Swapping side chains on a nanobody against dual specificity protein phosphatase 18

The target was human dual specificity protein phosphatase 18, and the binder was a nanobody (VHH). Every structure and binding effect described here was computed rather than measured.

Target sequence: MTAPSCAFPVQFRQPSVSGLSQITKSLYISNGVAANNKLMLSSNQITMVINVSVEVVNTLYEDIQYMQVPVADSPNSRLCDFFDPIADHIHSVEMKQGRTLLHCAAGVSRSAALCLAYLMKYHAMSLLDAHTWTKSCRPIIRPNSGFWEQLIHYEFQLFGKNTVHMVSSPVGMIPDIYEKEVRLMIPL

Starting design: EVQLVESGGGLVQPGGSLRLSCAASGFDFDEYVMSWVRQAPGKGLEWVATISSNGSLTDYVDSVKGRFTISRDNAKKSLYLQMNSLRAEDTAVYYCARLSHDPDEYGYRGQGTLVTVSS

The predicted pose of the binder on its target:
Amino acid sequence: MTAPSCAFPVQFRQPSVSGLSQITKSLYISNGVAANNKLMLSSNQITMVINVSVEVVNTLYEDIQYMQVPVADSPNSRLCDFFDPIADHIHSVEMKQGRTLLHCAAGVSRSAALCLAYLMKYHAMSLLDAHTWTKSCRPIIRPNSGFWEQLIHYEFQLFGKNTVHMVSSPVGMIPDIYEKEVRLMIPL
Amino acid sequence: EVQLVESGGGLVQPGGSLRLSCAASGFDFDEYVMSWVRQAPGKGLEWVATISSNGSLTDYVDSVKGRFTISRDNAKKSLYLQMNSLRAEDTAVYYCARLSHDPDEYGYRGQGTLVTVSS
Repeated sequence: MTAPSCAFPVQFRQPSVSGLSQITKSLYISNGVAANNKLMLSSNQITMVINVSVEVVNTLYEDIQYMQVPVADSPNSRLCDFFDPIADHIHSVEMKQGRTLLHCAAGVSRSAALCLAYLMKYHAMSLLDAHTWTKSCRPIIRPNSGFWEQLIHYEFQLFGKNTVHMVSSPVGMIPDIYEKEVRLMIPL
Repeated sequence: EVQLVESGGGLVQPGGSLRLSCAASGFDFDEYVMSWVRQAPGKGLEWVATISSNGSLTDYVDSVKGRFTISRDNAKKSLYLQMNSLRAEDTAVYYCARLSHDPDEYGYRGQGTLVTVSS
């Protein structure tokens, strides 16, 4: 490591209480178990649950609206078709002073990807910035490689430039921000 | 070379206020998420607050919510922490920190500025 004498660990934020990670004042990410926990939903005043999975079944609680984005966590899934309508819906819920929970099964890939799309569209954040912010709130996020390609394309549609690029690696195409991790993990 | 220079620390009575500043140079400041972290004597680093690159999002550790305000001025390449209603437990060296875009790399921090809240 050749970092300056002032180097510090990248991730030092304390995550919120188990399950729900708060990304904005009105937006949360979780796994499917936390999304079905009535106490977690009520204590965070969740009014809208967006289920970004085919496999998680929601327990429907009173006074919460539910929506499903039935997409598998696969590089071949077209999550990008939902970037605009889901981002717009999250914003609409916020304008009505509601709070949205985005979840999938693990809260790692599908829900994270839609969160990044929302941050780009409604907070004018670059893809790099949205990922840095969201990762600091929920360190386990890791969109799959196909979702990264779709997000990179979306960033260009929104801003006419890109801050994250796919690069070649021994395990296939990966975003450049993960290049060092993959290099360190590959057996010789 | 990345440089982060903190200032504005000092001795203050409980209930008082201080405003910390951080001057950034050697990188495109407006492209980075920035944080304040602190280290109390004999303790590890504690996250205090984070602000997005364009300033649209902020977040705080629970113990400082409502008392501290993080802000930035991208034209001046400066980060700020307004600290109100200071308590003895806020005594620490405060560091301006730049989060890495690469989640597996270390971020950068300055040398820090000491805040002492004497009871």

Residues are numbered sequentially along each chain, not by an antibody scheme.

In the starting design, CDR2 lay against the target's helices. Binder T50, S52, L57 and D59 surrounded target W133, while S53 hydrogen-bonded to target D129 and D59 formed a salt bridge with target R13. In CDR1, V33 touched target T132. CDR3 reached target L128 through H101 and, helped by the framework, held the target's N-terminal loop around F8. Each design below was built on the best so far, the incumbent, and compared with it.

1. The G107D variant was predicted to associate less readily than the incumbent. This CDR3 glycine had shared a backbone hydrogen bond with target F8, whereas aspartate only grazed target A7. A side chain here probably hindered the close approach of the two backbones.

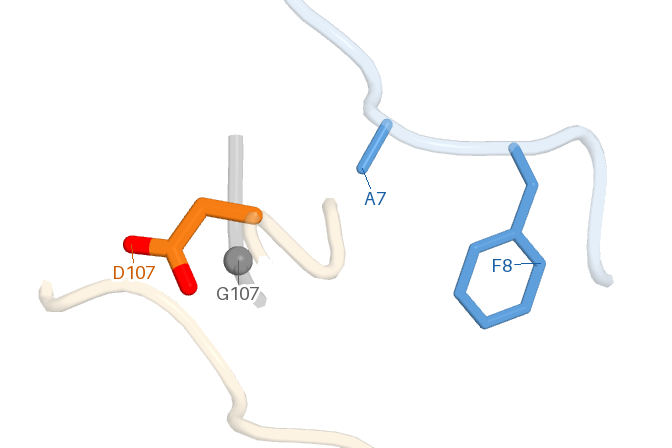
G107D beside target A7 and F8, with the old side chain gray, the new one orange and target residues blue. Dashes in these pictures mark polar contacts in a single prediction; the text goes by what most predictions agree on, which may be fewer bonds.

2. Following S35M+T58F, modelled binding was weaker. Binder position 35 still rested against target F12, and 58 still only brushed target W133. Neighbouring D59, however, lost both its salt bridge and its W133 contact, a plausible cost that could not be assigned to either swap alone.

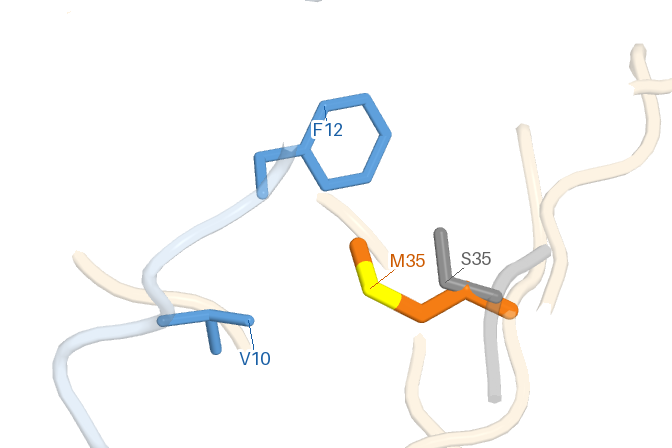
S35M with target V10 and F12.

3. T50W on the binder sent predicted binding sharply down. The small CDR2 threonine had sat against target W133, and with tryptophan the complex could not be placed reliably. Crowding was a reasonable guess, though no dependable contacts were available to check it.

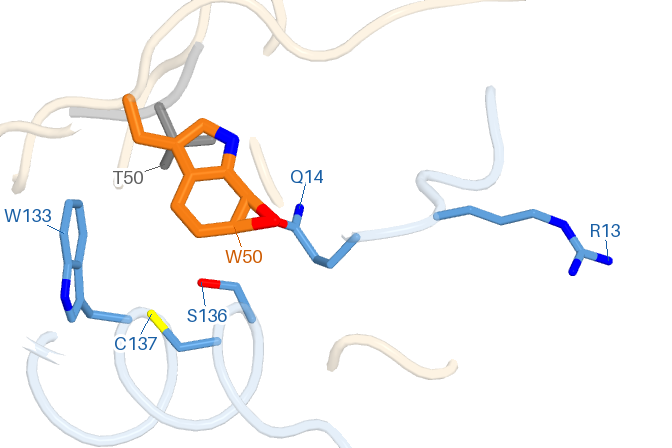
T50W with target R13, Q14, W133, S136 and C137.

4. E31Y+H101F was likely a large setback. Binder E31 had no stable partner, while H101 had leaned on target L128. The doubly aromatic design had no trustworthy pose, leaving the cause and each swap's share unknown. The starting design remained the incumbent.

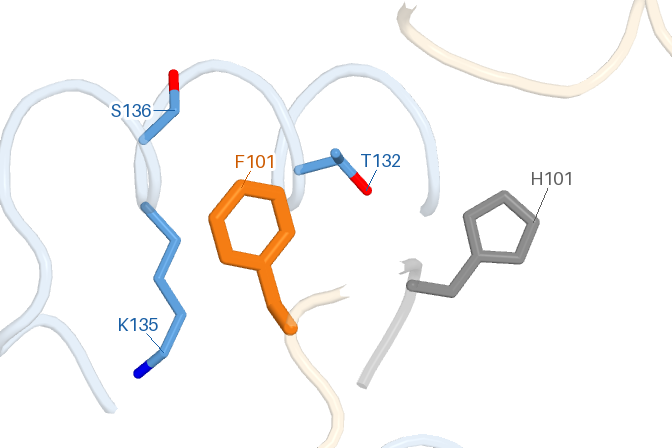
H101F near target T132, K135 and S136, with the old binder laid onto the new pose.

5. Consider D28T+D104L, which helped predicted binding and was carried forward. Binder position 28 made no lasting contact before or after. In CDR3, D104 had sat close to the likewise negative target E181, and leucine kept that contact without the charge. Relief of repulsion was plausible, although the swaps were not separated here.

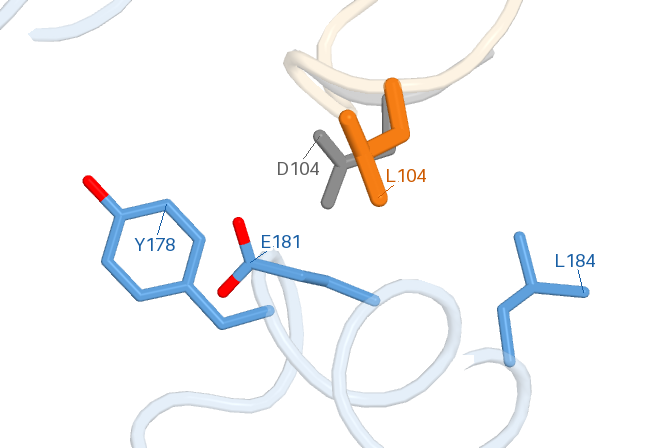
D104L with target Y178, E181 and L184.

6. With S52V, the binder was expected to hold the target less strongly. Valine kept this CDR2 position's contact with target W133 and added target M125, while binder V37 lost target F12. The branched side chain may have fitted poorly where a small, polar serine had sufficed.

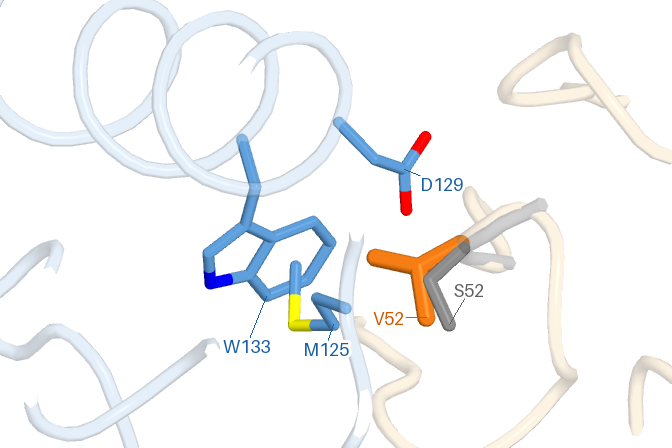
S52V with target M125, D129 and W133.

7. The D59Q variant was modelled as associating less readily than the incumbent. Glutamine stayed against target W133 and hydrogen-bonded to the backbone of target Q22, but the salt bridge to target R13 vanished, as did binder W47's contact with that arginine. A neutral hydrogen bond apparently could not replace the charge pair.

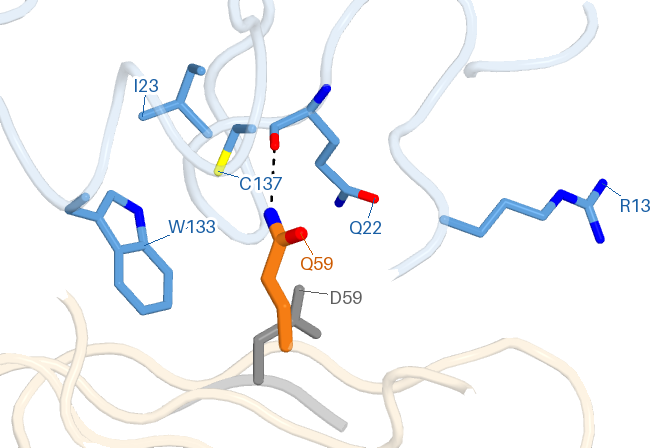
D59Q with target R13, Q22 and W133.

8. After H101V, computed binding was far weaker. Valine still touched target L128, but nearby CDR3 contacts rearranged, and binder E105 no longer lay against target K180. A short, branched side chain may have supported this loop conformation poorly.

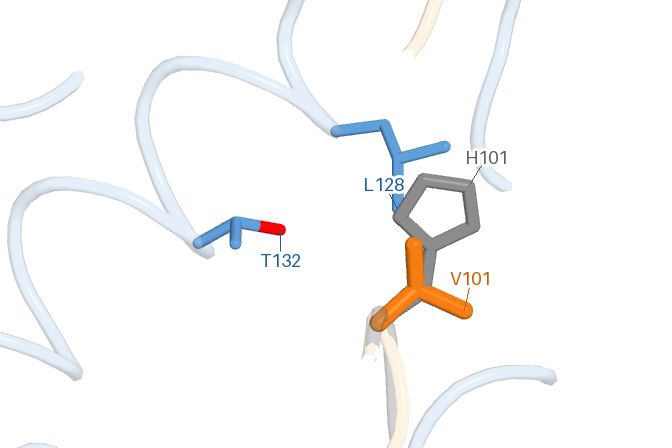
H101V with target L128 and T132.

9. H101Y on the binder put predicted binding far below the incumbent's. Tyrosine reached target I177 as well as L128, but the nanobody shifted, separating its W47 from target R13 and its D59 from target W133. In this pose, the larger ring seemed to fit only at the expense of other contacts.

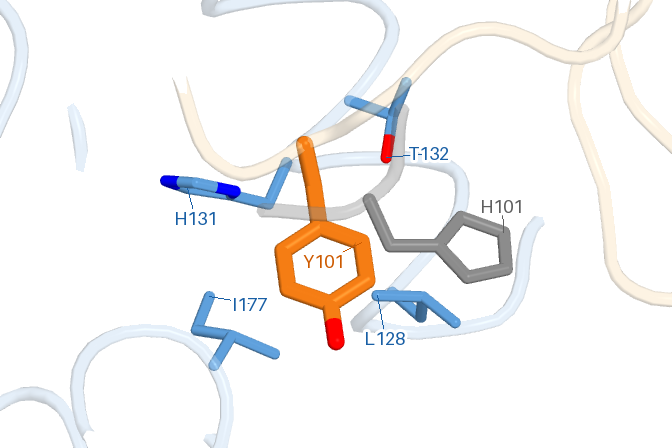
H101Y with target L128, H131, T132 and I177.

10. V33I was a predicted improvement and joined the incumbent. In CDR1, valine had touched only target T132, whereas isoleucine also reached D129 and W133 on the same helix. One extra carbon probably filled spare room against that surface.

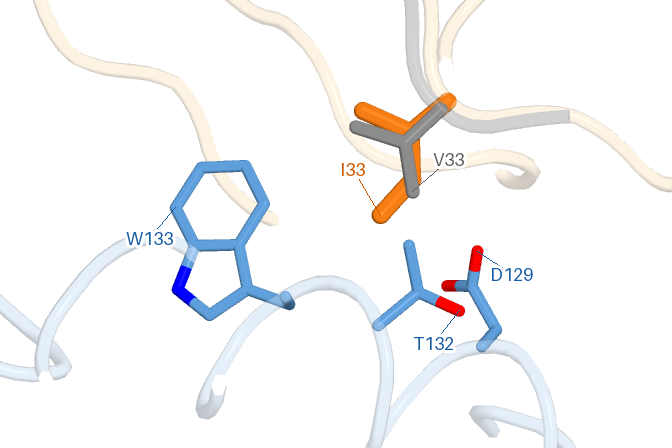
V33I with target D129, T132 and W133.

11. Take P103G, which helped modelled binding and was kept. Proline had rested on target K135 and Y178, while glycine only skimmed the surface, and the pose changed. Binder L104 gained a backbone hydrogen bond with target V10 and contact with K135, and the backbone of binder H101 bonded to target T132. Some packing on target F8 and F12 was lost. Replacing rigid proline with flexible glycine presumably let CDR3 settle into a better arrangement.

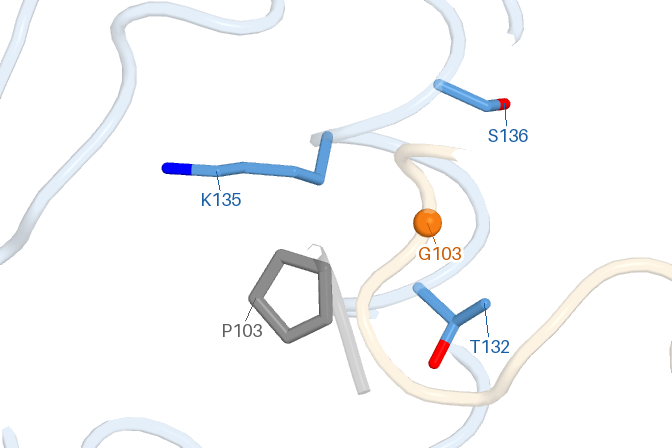
P103G near target T132, K135 and S136, with the old binder laid onto the new pose.

12. Given L104D, the binder was expected to bind less strongly. Aspartate preserved the backbone bond to target V10 but gave up leucine's packing against target K135 and P139. Despite the nearby positive lysine, this site appeared to prefer a nonpolar side chain.

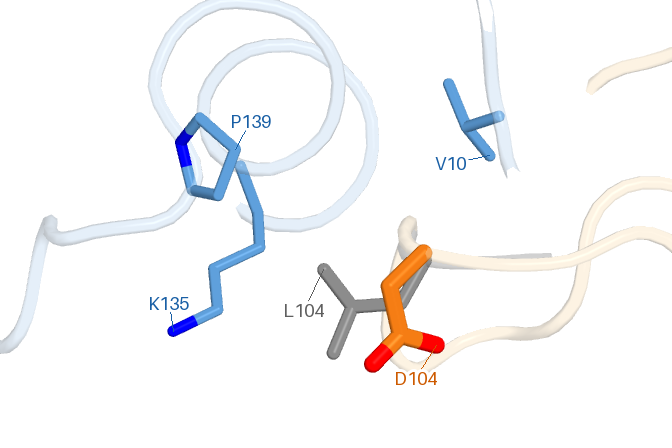
L104D with target V10, K135 and P139.

13. The D102S+Y106F variant was predicted to associate about as readily as the incumbent, and was not adopted. Binder position 102 scarcely met target K135 either way. Phenylalanine at 106 kept the backbone bond to target F8 and the packing on F8 and V10, and added F12, suggesting that the tyrosine hydroxyl was dispensable.

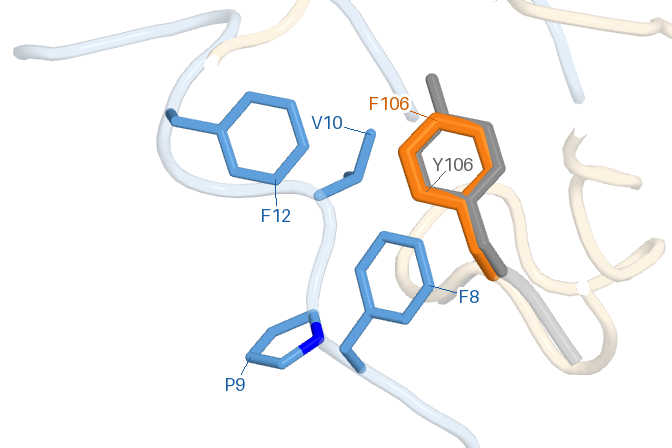
Y106F with target F8, P9, V10 and F12.

14. Following L104W, predicted binding was weaker. Tryptophan made the same contacts as leucine with target V10, K135 and P139, so these did not explain the result. Its bulk may have acted indirectly, since binder S53 lost its backbone bond to target D129 and binder V37 left target F8.

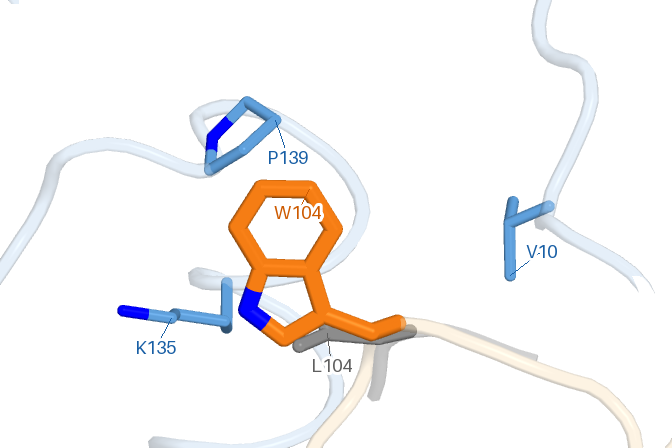
L104W with target V10, K135 and P139.

15. H101Y on the current binder left computed binding roughly flat, so histidine stayed. Both residues touched target L128 and bonded through their backbone to target T132. The same swap had been very costly in design 9, and the CDR3 rearrangement since then may have made room for the ring.

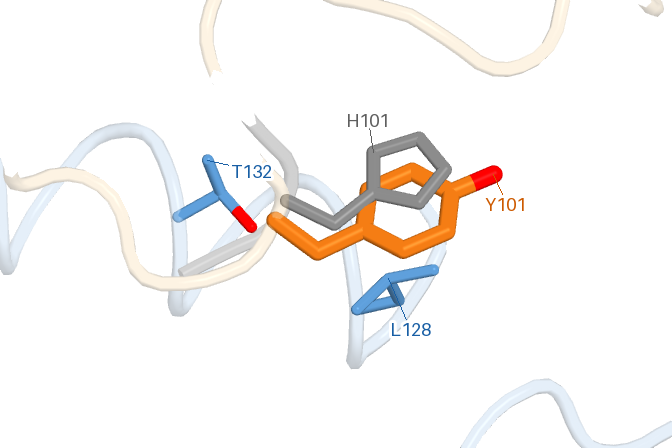
H101Y with target L128 and T132.

16. S56L+L57Y was likely a major setback. Leucine at 56 could not keep serine's hydrogen bond to the backbone of target H123, and binder N54 lost its bond there too. Tyrosine at 57 retained target H123, M125 and W133 but lost T24. Together, the larger side chains probably disrupted a closely fitted CDR2 turn.

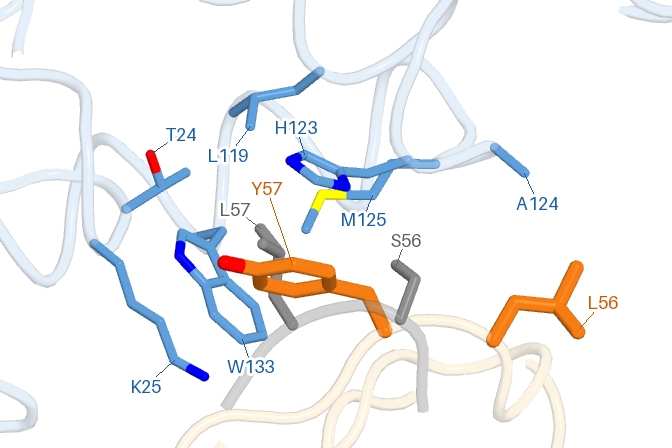
S56L+L57Y with target T24, H123, A124, M125 and W133.

17. Consider I33V, which hurt predicted binding and was dropped. Valine kept target T132 but no longer reached D129 or W133. This mirrored design 10 and suggested that isoleucine's extra reach still mattered in the shifted pose.

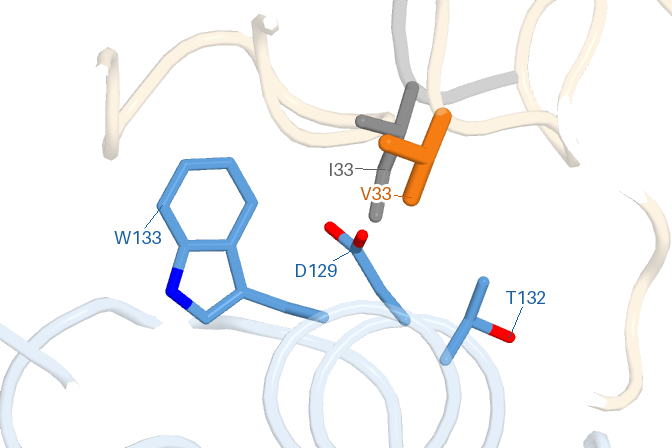
I33V with target D129, T132 and W133.

The best design overall was design 11, carrying D28T+V33I+P103G+D104L. It was predicted to bind far better than the start, with a confidently modelled interface.

Final design: EVQLVESGGGLVQPGGSLRLSCAASGFTFDEYIMSWVRQAPGKGLEWVATISSNGSLTDYVDSVKGRFTISRDNAKKSLYLQMNSLRAEDTAVYYCARLSHDGLEYGYRGQGTLVTVSS

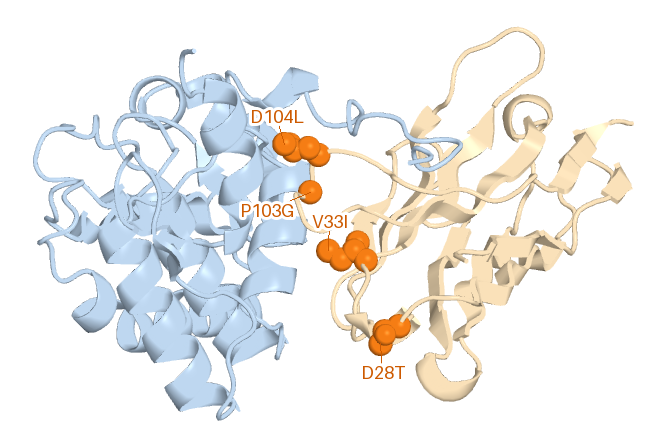
The final complex, with the target pale blue, the binder pale orange and side chains that differ from the start as orange spheres.

For this target, the predictions favored a close fit around its D129, T132 and W133. On the binder, that meant isoleucine at 33, small residues at 50 and 52, and aspartate at 59 to pair with target R13. Binder S53, N54 and S56 supplied hydrogen bonds beside the nonpolar L57.

In CDR3, they favored glycine at 103 and leucine at 104, which lay against target K135 and P139. The backbones of binder 104 and 106 paired with target V10 and F8, and framework V37, L45 and R109 also cradled F8. Tyrosine or phenylalanine appeared acceptable at 106. Histidine was the dependable choice at 101, where tyrosine was tolerated only in the later background.

The predictions argued against added bulk in CDR2, a neutral glutamine at 59, valine at 101, aspartate at 104 or 107, and tryptophan at 104.